Designing a minibinder against a peptidoglycan binding domain

A tyrosine, its ring met by two of the binder's three helices, sits in the largely helical site studied here. The target is a peptidoglycan binding domain-containing protein from Alphaproteobacteria, and the binder has 80 residues.

Target: MQVNAGGNAIKILQRLMQNFGQNLTVDGALGPKTCKIAHELWAQAPDHTVDAYGIARRNYYYQLADRRATSRKYARRRDGGKGGWIRRAEEFISPRFQLTDMEHQQRTASWA

Starting binder: MSLFSLLFAFLEAAGGKSLEEQEKEIEEFMELLLYLADKFSEDNDEEAKKRRREQIKELKEQVEEFIKDMKEAEEEEEEQ

The predicted pose of the binder on its target:
């Protein structure tokens, strides 16, 4: 382990890069190849990176509320509309990827 | 493969951990991205440096909001 608190994050990143077909070693170290690949990916898709994180964040909120009833009020308002968690996440999501009110209501329908 | 697919998969991989572990790993990932941007910005033009810093700043804002939302939910569950 060369990288302190970041070693696991680096290994996860390297493993994901490997799964997407990159030829590199999963060693938890910021070697030249890992840095080059990360830099090139970041430079190529900055707007999509923000969208992807926002979508993952929104999905995490729904999944947590699925298993924790006490969290549902943060994801769904009493009138059935989007709760604060969802609205905050969607501020960073391109409009074409935001849920419609119908999609949100369908996603939360089982929380009756 | 895209960077946002990597970030999404990273967040899913961390999803089974405690809130404090998730917060720590997200902070470490953002610090990794800042380190990479700073390192390569010294080798790139000014426009590329600005663009990378702006993207990392927006990601950090989202991560900070996510952590705050998770802490609020965790505190409420503990009170029950």
């Amino acid at each position: 382990m060369q990288v302190n608190a970041g070693g696991n994050a680096i290994k996860i990143l390297q493993r994901l890069m490997q799964n997407f077909g990159q030829n590199l070693t999963v060693d938890g170290a910021l070697g030249p190849k890992t840095c080059k690949i990360a830099h090139e990916l970041w430079a190529q898709a900055p707007d999509h990176t923000v969208d992807a994180y926002g979508i993952a964040r929104r999905n995490y909120y729904y999944q947590l509320a699925d298993r924790r009833a006490t969290s549902r009020k943060y994801a769904r308002r009493r009138d059935g509309g989007k709760g604060g968690w969802i609205r905050r996440a969607e501020e960073f999501i391109s409009p074409r990827f935001q849920l419609t009110d119908m999609e949100h209501q369908q996603r939360t329908a089982s929380w009756a | 493969m895209s960077l946002f697919s990597l970030l999404f998969a990273f967040l899913e991989a961390a999803g089974g951990k405690s809130l404090e572990e998730q917060e720590k790993e997200i902070e470490e990932f953002m610090e990794l991205l800042l380190y990479l941007a700073d390192k390569f910005s010294e080798d790139n033009d000014e426009e590329a440096k600005k663009r990378r810093r702006e993207q990392i700043k927006e990601l950090k804002e989202q991560v900070e909001e996510f952590i705050k939302d998770m802490k609020e939910a965790e505190e409420e569950e503990e009170e029950q």

Every structure, gain, loss and tie below is computed rather than measured. Mutations are always in the binder, and each mutant is made from and compared with the working design, the best so far.

Q: Suppose R52N/E65Q were present. Would the binder be predicted to bind more poorly?

A: No, about as well, so neither mutation is kept. In helix 3, position 52 still touches target W42. Position 65 trades a salt bridge with target R57 for a hydrogen bond and no longer puts a negative charge near target E91, changes that may offset each other.

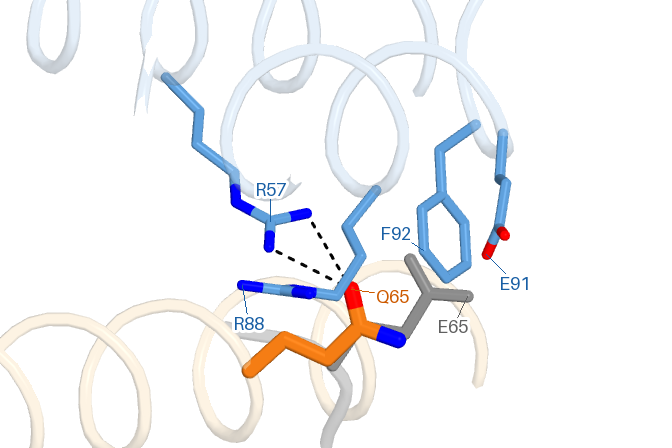
E65Q near target R57, R88, E91 and F92, with the old side chain gray, the new one orange and target residues blue. Throughout, dashed lines are the polar contacts of just the one model drawn; the text counts only contacts that most of the models share.

Q: Is F66M predicted to strengthen or weaken binding?

A: To strengthen it greatly, and this becomes the working design. The helix 3 phenylalanine lies against target Y60 and Y61; methionine also reaches Y53 and R57. A slender, flexible chain probably fits among these side chains better than a rigid ring.

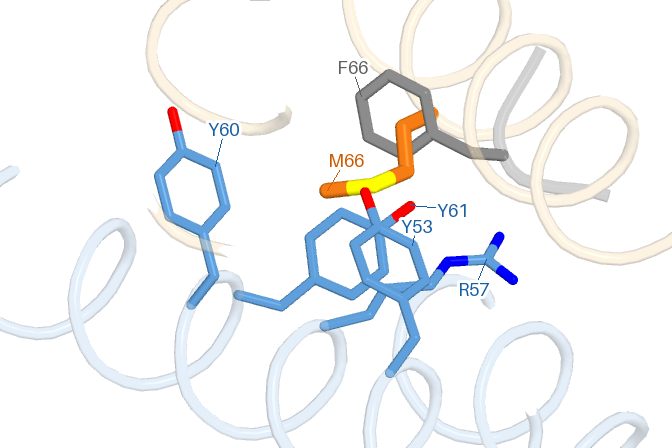
F66M among target Y53, R57, Y60 and Y61.

Q: Does L36Y reduce predicted binding?

A: Yes, and it is dropped. Leucine in helix 2 touches target A38, and tyrosine adds L30 and C35. However, binder M1, S5 and F29 lose contacts, suggesting that the larger ring disturbs packing elsewhere.

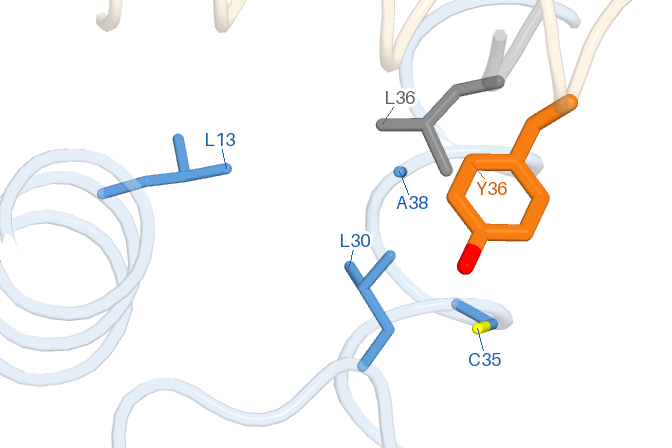
L36Y with target L13, L30, C35 and A38.

Q: I need predicted binding at least as good as the working design's. Does L33M/M66Y clear that bar?

A: No, it falls far short. M33 in helix 2 settles against target W42, which leucine only grazes, but Y66 loses target Y53 and R57. Restoring a ring is a plausible cause, though the mutations are not separated.

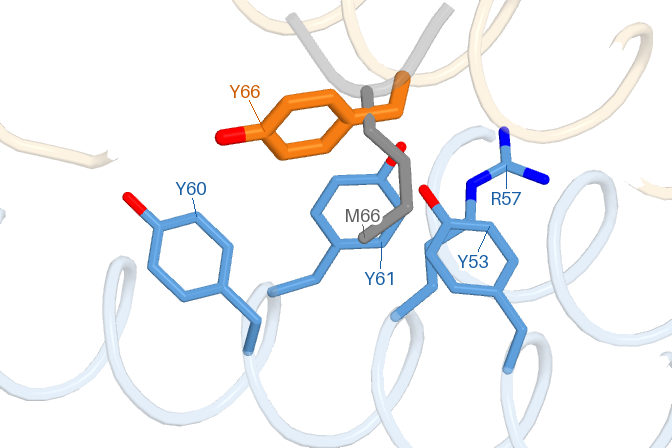
M66Y beside target Y53, R57, Y60 and Y61.

Q: Claim: L6K/Q55F is a better predicted binder than the working design. Agree or disagree?

A: Disagree; it is far worse. Binder L6, in helix 1, normally rests on target L13 and L16, and Q55, in helix 3, on target V50. The mutant cannot be placed reliably, so its contacts are unknown. A charge among leucines could be costly, but either mutation may be responsible.

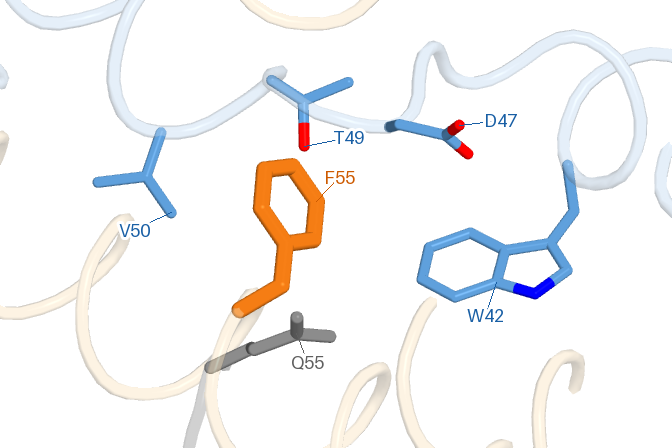
Q55F with target W42, D47, T49 and V50.

Q: With A9N present, would we expect a poorer binder?

A: No, about as good a one, and the working design stays. Both side chains touch target F20 from helix 1, so this spot seems to tolerate a small polar group.

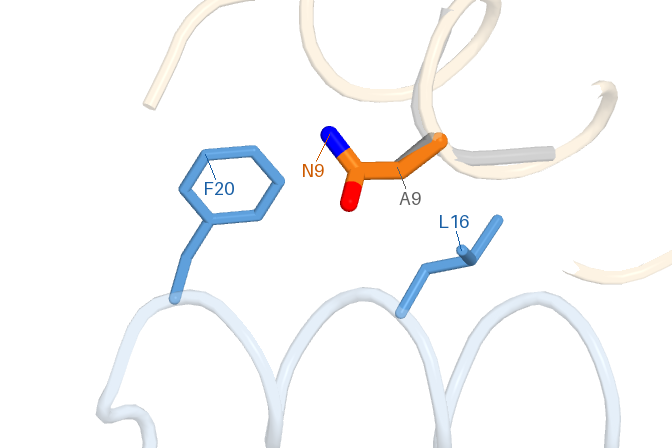
A9N beside target L16 and F20.

Q: Should S41A strengthen or weaken modelled binding?

A: Weaken it greatly, so serine stays. This loop residue only brushes target W42, and alanine makes no lasting contact. Binder Q62 also loses its hydrogen bond to target R57, but the contacts do not really explain so large a drop.

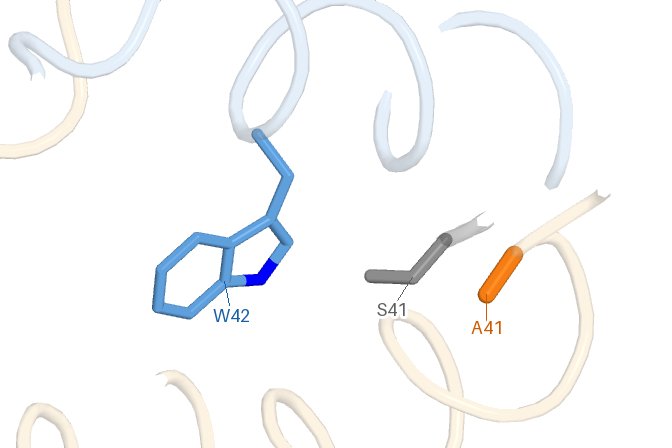
S41A near target W42.

Q: Does L6H lower the computed binding?

A: Yes, sharply. Histidine keeps target L16 and touches F20 but loses L13, while binder M1 comes away from target M17 and F20. A polar ring seems a poor substitute for leucine on this greasy patch.

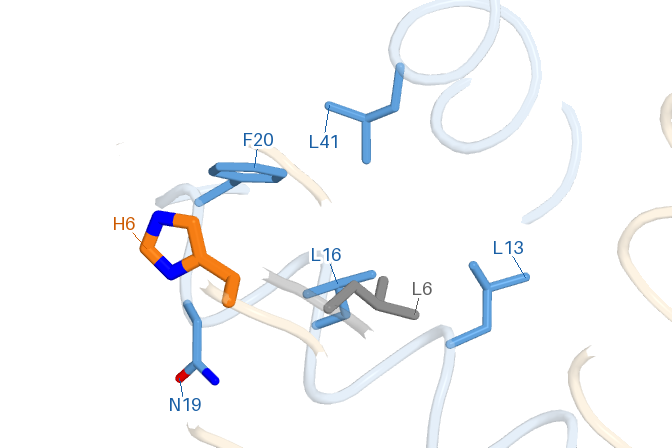
L6H among target L13, L16, N19, F20 and L41.

Q: I need to match the working design's predicted binding. Will L6G/M66L do?

A: No, it falls short. Glycine, lacking a side chain, hardly reaches target L16 and loses L13. L66 keeps target Y60 and Y61 but gives up Y53 and R57. Either loss of packing could contribute.

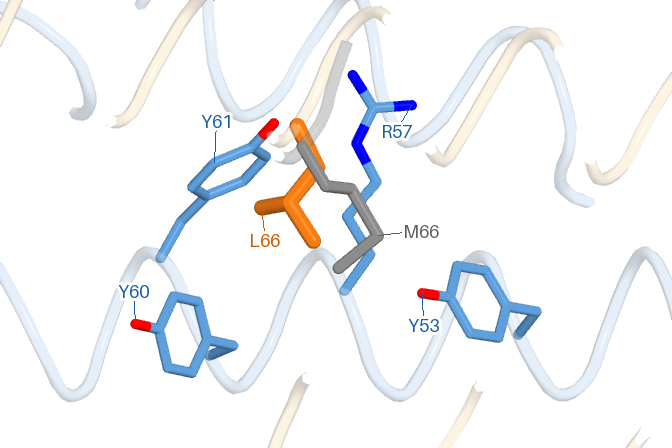
M66L with target Y53, R57, Y60 and Y61.

Q: Claim: A13E improves on the working design. Do the predictions agree?

A: They agree, and it becomes the working design. Alanine in helix 1 has no stable contact with the target. The longer, negative glutamate forms a salt bridge with target R15 and a hydrogen bond with N19, which likely explains the gain.

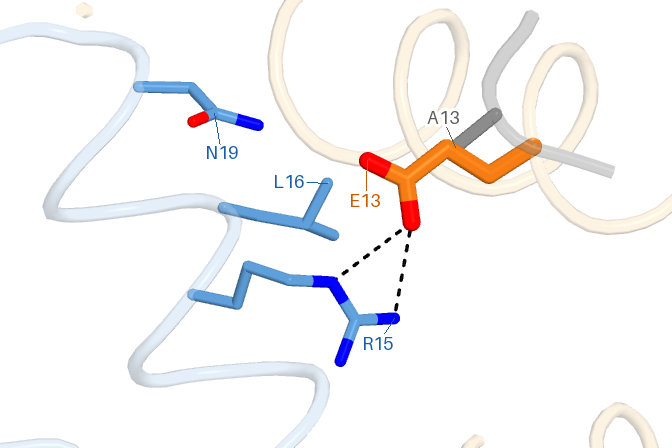
A13E near target R15, L16 and N19.

Q: Suppose the binder carried M66E. Would its predicted binding be poorer?

A: Yes, far poorer, and no trustworthy bound arrangement emerges. Methionine's place among target Y53, R57, Y60 and Y61 presumably makes a carboxylate costly to bury, despite the nearby arginine.

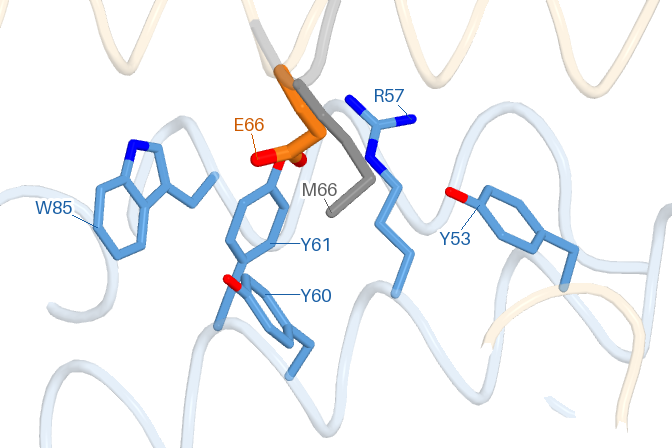
M66E, laid onto the earlier design's pose, with target Y53, R57, Y60, Y61 and W85.

Q: Is E28H/V63W expected to strengthen or weaken binding?

A: To weaken it greatly. Position 28 in helix 2 still touches target A5, and position 63 in helix 3 still touches target Y53, but binder F4 and F8 lose contacts. Tryptophan's bulk may displace helix 1, although its effect is not isolated.

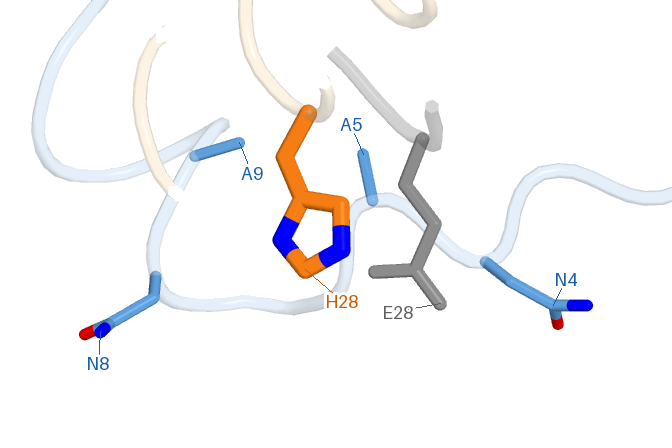
E28H near target N4, A5, N8 and A9.

Q: Does E79Q reduce binding in the model?

A: No, binding holds, and the working design is unchanged. Neither side chain engages the target from this end of helix 3, so the charge probably matters little.

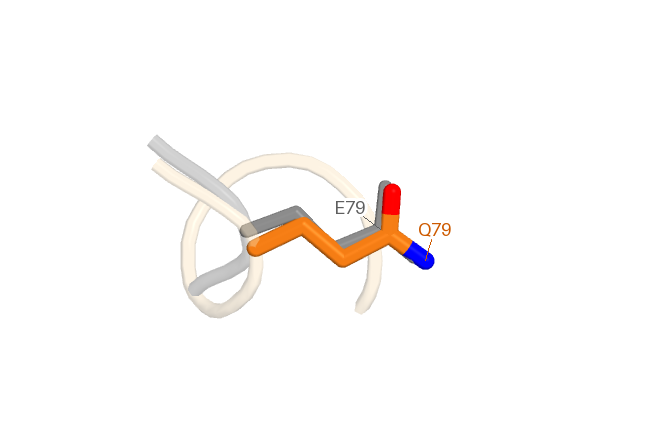
E79Q, with no target residue close enough to be drawn.

Q: My bar is the working design's predicted binding. Does L6D clear it?

A: No, it misses by a wide margin. Aspartate keeps target L16 but loses L13, and binder M1 leaves target M17, F20 and L41. A short, charged side chain appears ill suited to this nonpolar surface.

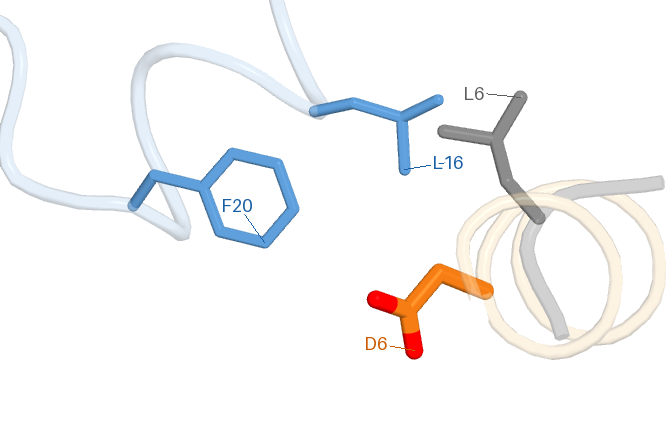
L6D beside target L16 and F20, with the old binder laid onto the new pose.

Q: Claim: M66L alone gives a better predicted binder. Agree or disagree?

A: Disagree; it is much worse. Like phenylalanine and tyrosine, leucine touches target Y60 and Y61 but misses Y53 and R57. Being hydrophobic is apparently not enough, and methionine's unbranched reach seems to matter.

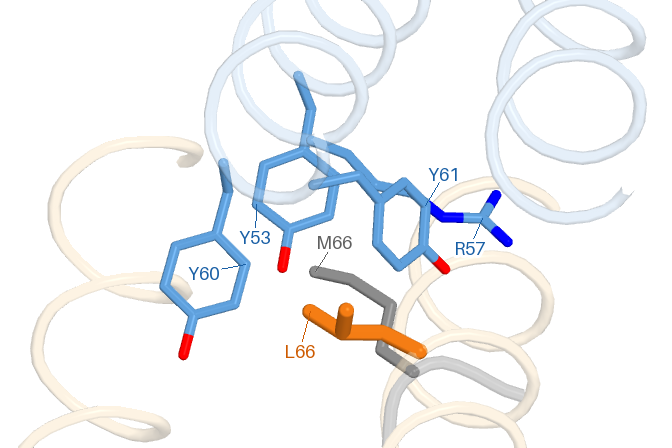
M66L among target Y53, R57, Y60 and Y61.

Q: Suppose F4I/Q55M were introduced. Would a poorer binder be predicted?

A: No, a better one, and both mutations enter the working design. In helix 1, I4 keeps target A52 and Y53 but gives up P46, T49 and A56. M55 extends glutamine's contact with target V50 to W42 and T49. Nonpolar packing there may help, but the credit belongs to the pair.

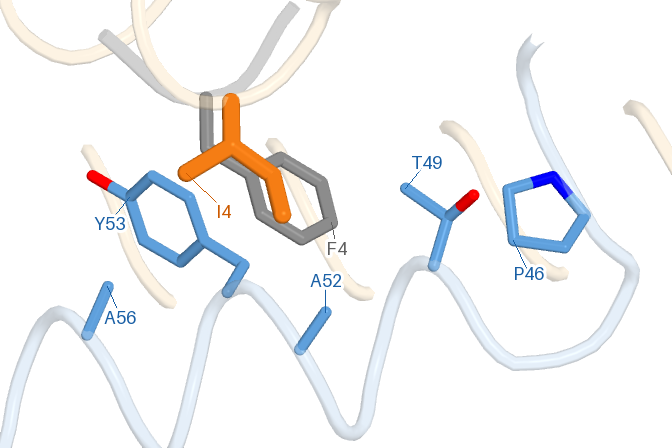
F4I with target P46, T49, A52, Y53 and A56.

Q: Is E58I predicted to strengthen or weaken binding?

A: Neither, and it is not kept. Both side chains lie against target V50 and F92 from helix 3. Binder M55, I56 and L59 lose contacts, perhaps cancelling any benefit of a greasier residue.

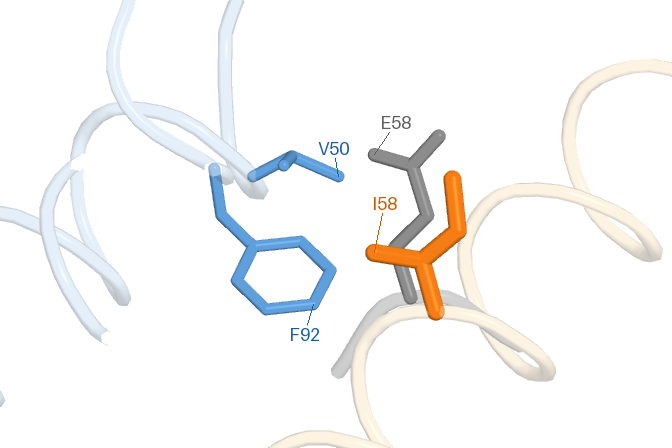
E58I beside target V50 and F92.

Q: Does E13N/F29M reduce predicted binding?

A: No, it holds, and the working design stands. N13 loses the salt bridge with target R15, while M29 in helix 2 keeps target L16 but loses I12 and L13. New contacts, including binder L33 with target L13, may compensate; the salt bridge does not look indispensable.

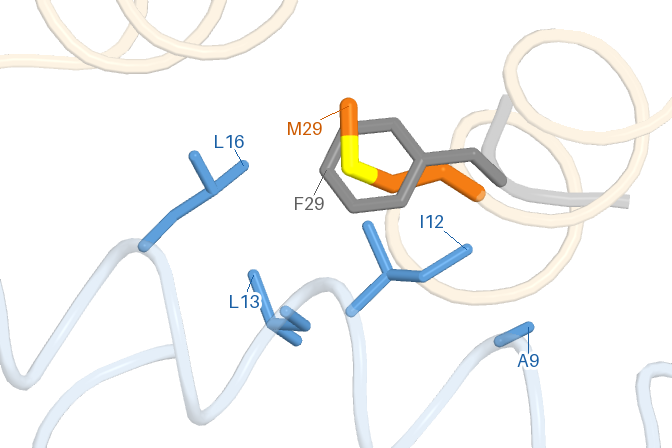
F29M with target A9, I12, L13 and L16.

The best design carries F4I/A13E/Q55M/F66M. It is predicted to bind far better than the starting binder, with a confidently modelled interface.

Final binder: MSLISLLFAFLEEAGGKSLEEQEKEIEEFMELLLYLADKFSEDNDEEAKKRRREMIKELKEQVEEMIKDMKEAEEEEEEQ

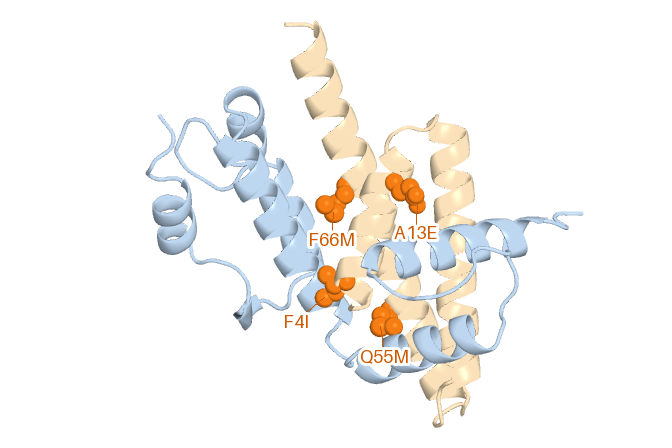
The final complex, with the target pale blue, the binder pale orange and the side chains that differ from the start as orange spheres.

The predictions favor a slender, nonpolar methionine at binder position 66, spanning target Y53, R57, Y60 and Y61, and leucine at position 6 against target L13 and L16. They also favor glutamate at 13 facing target R15, and isoleucine at 4 together with methionine at 55, around target W42, T49 and Y53. Binder D69 and E76 form salt bridges, with target R57 and R88 and with K73 respectively, though neither is tested by mutation.

The predictions argue against rings, leucine or glutamate at binder position 66, polar or charged groups at 6, tyrosine at 36 and alanine at 41, and less certainly against tryptophan at 63. Positions 9, 58 and 79 tolerate the changes tried without any predicted gain.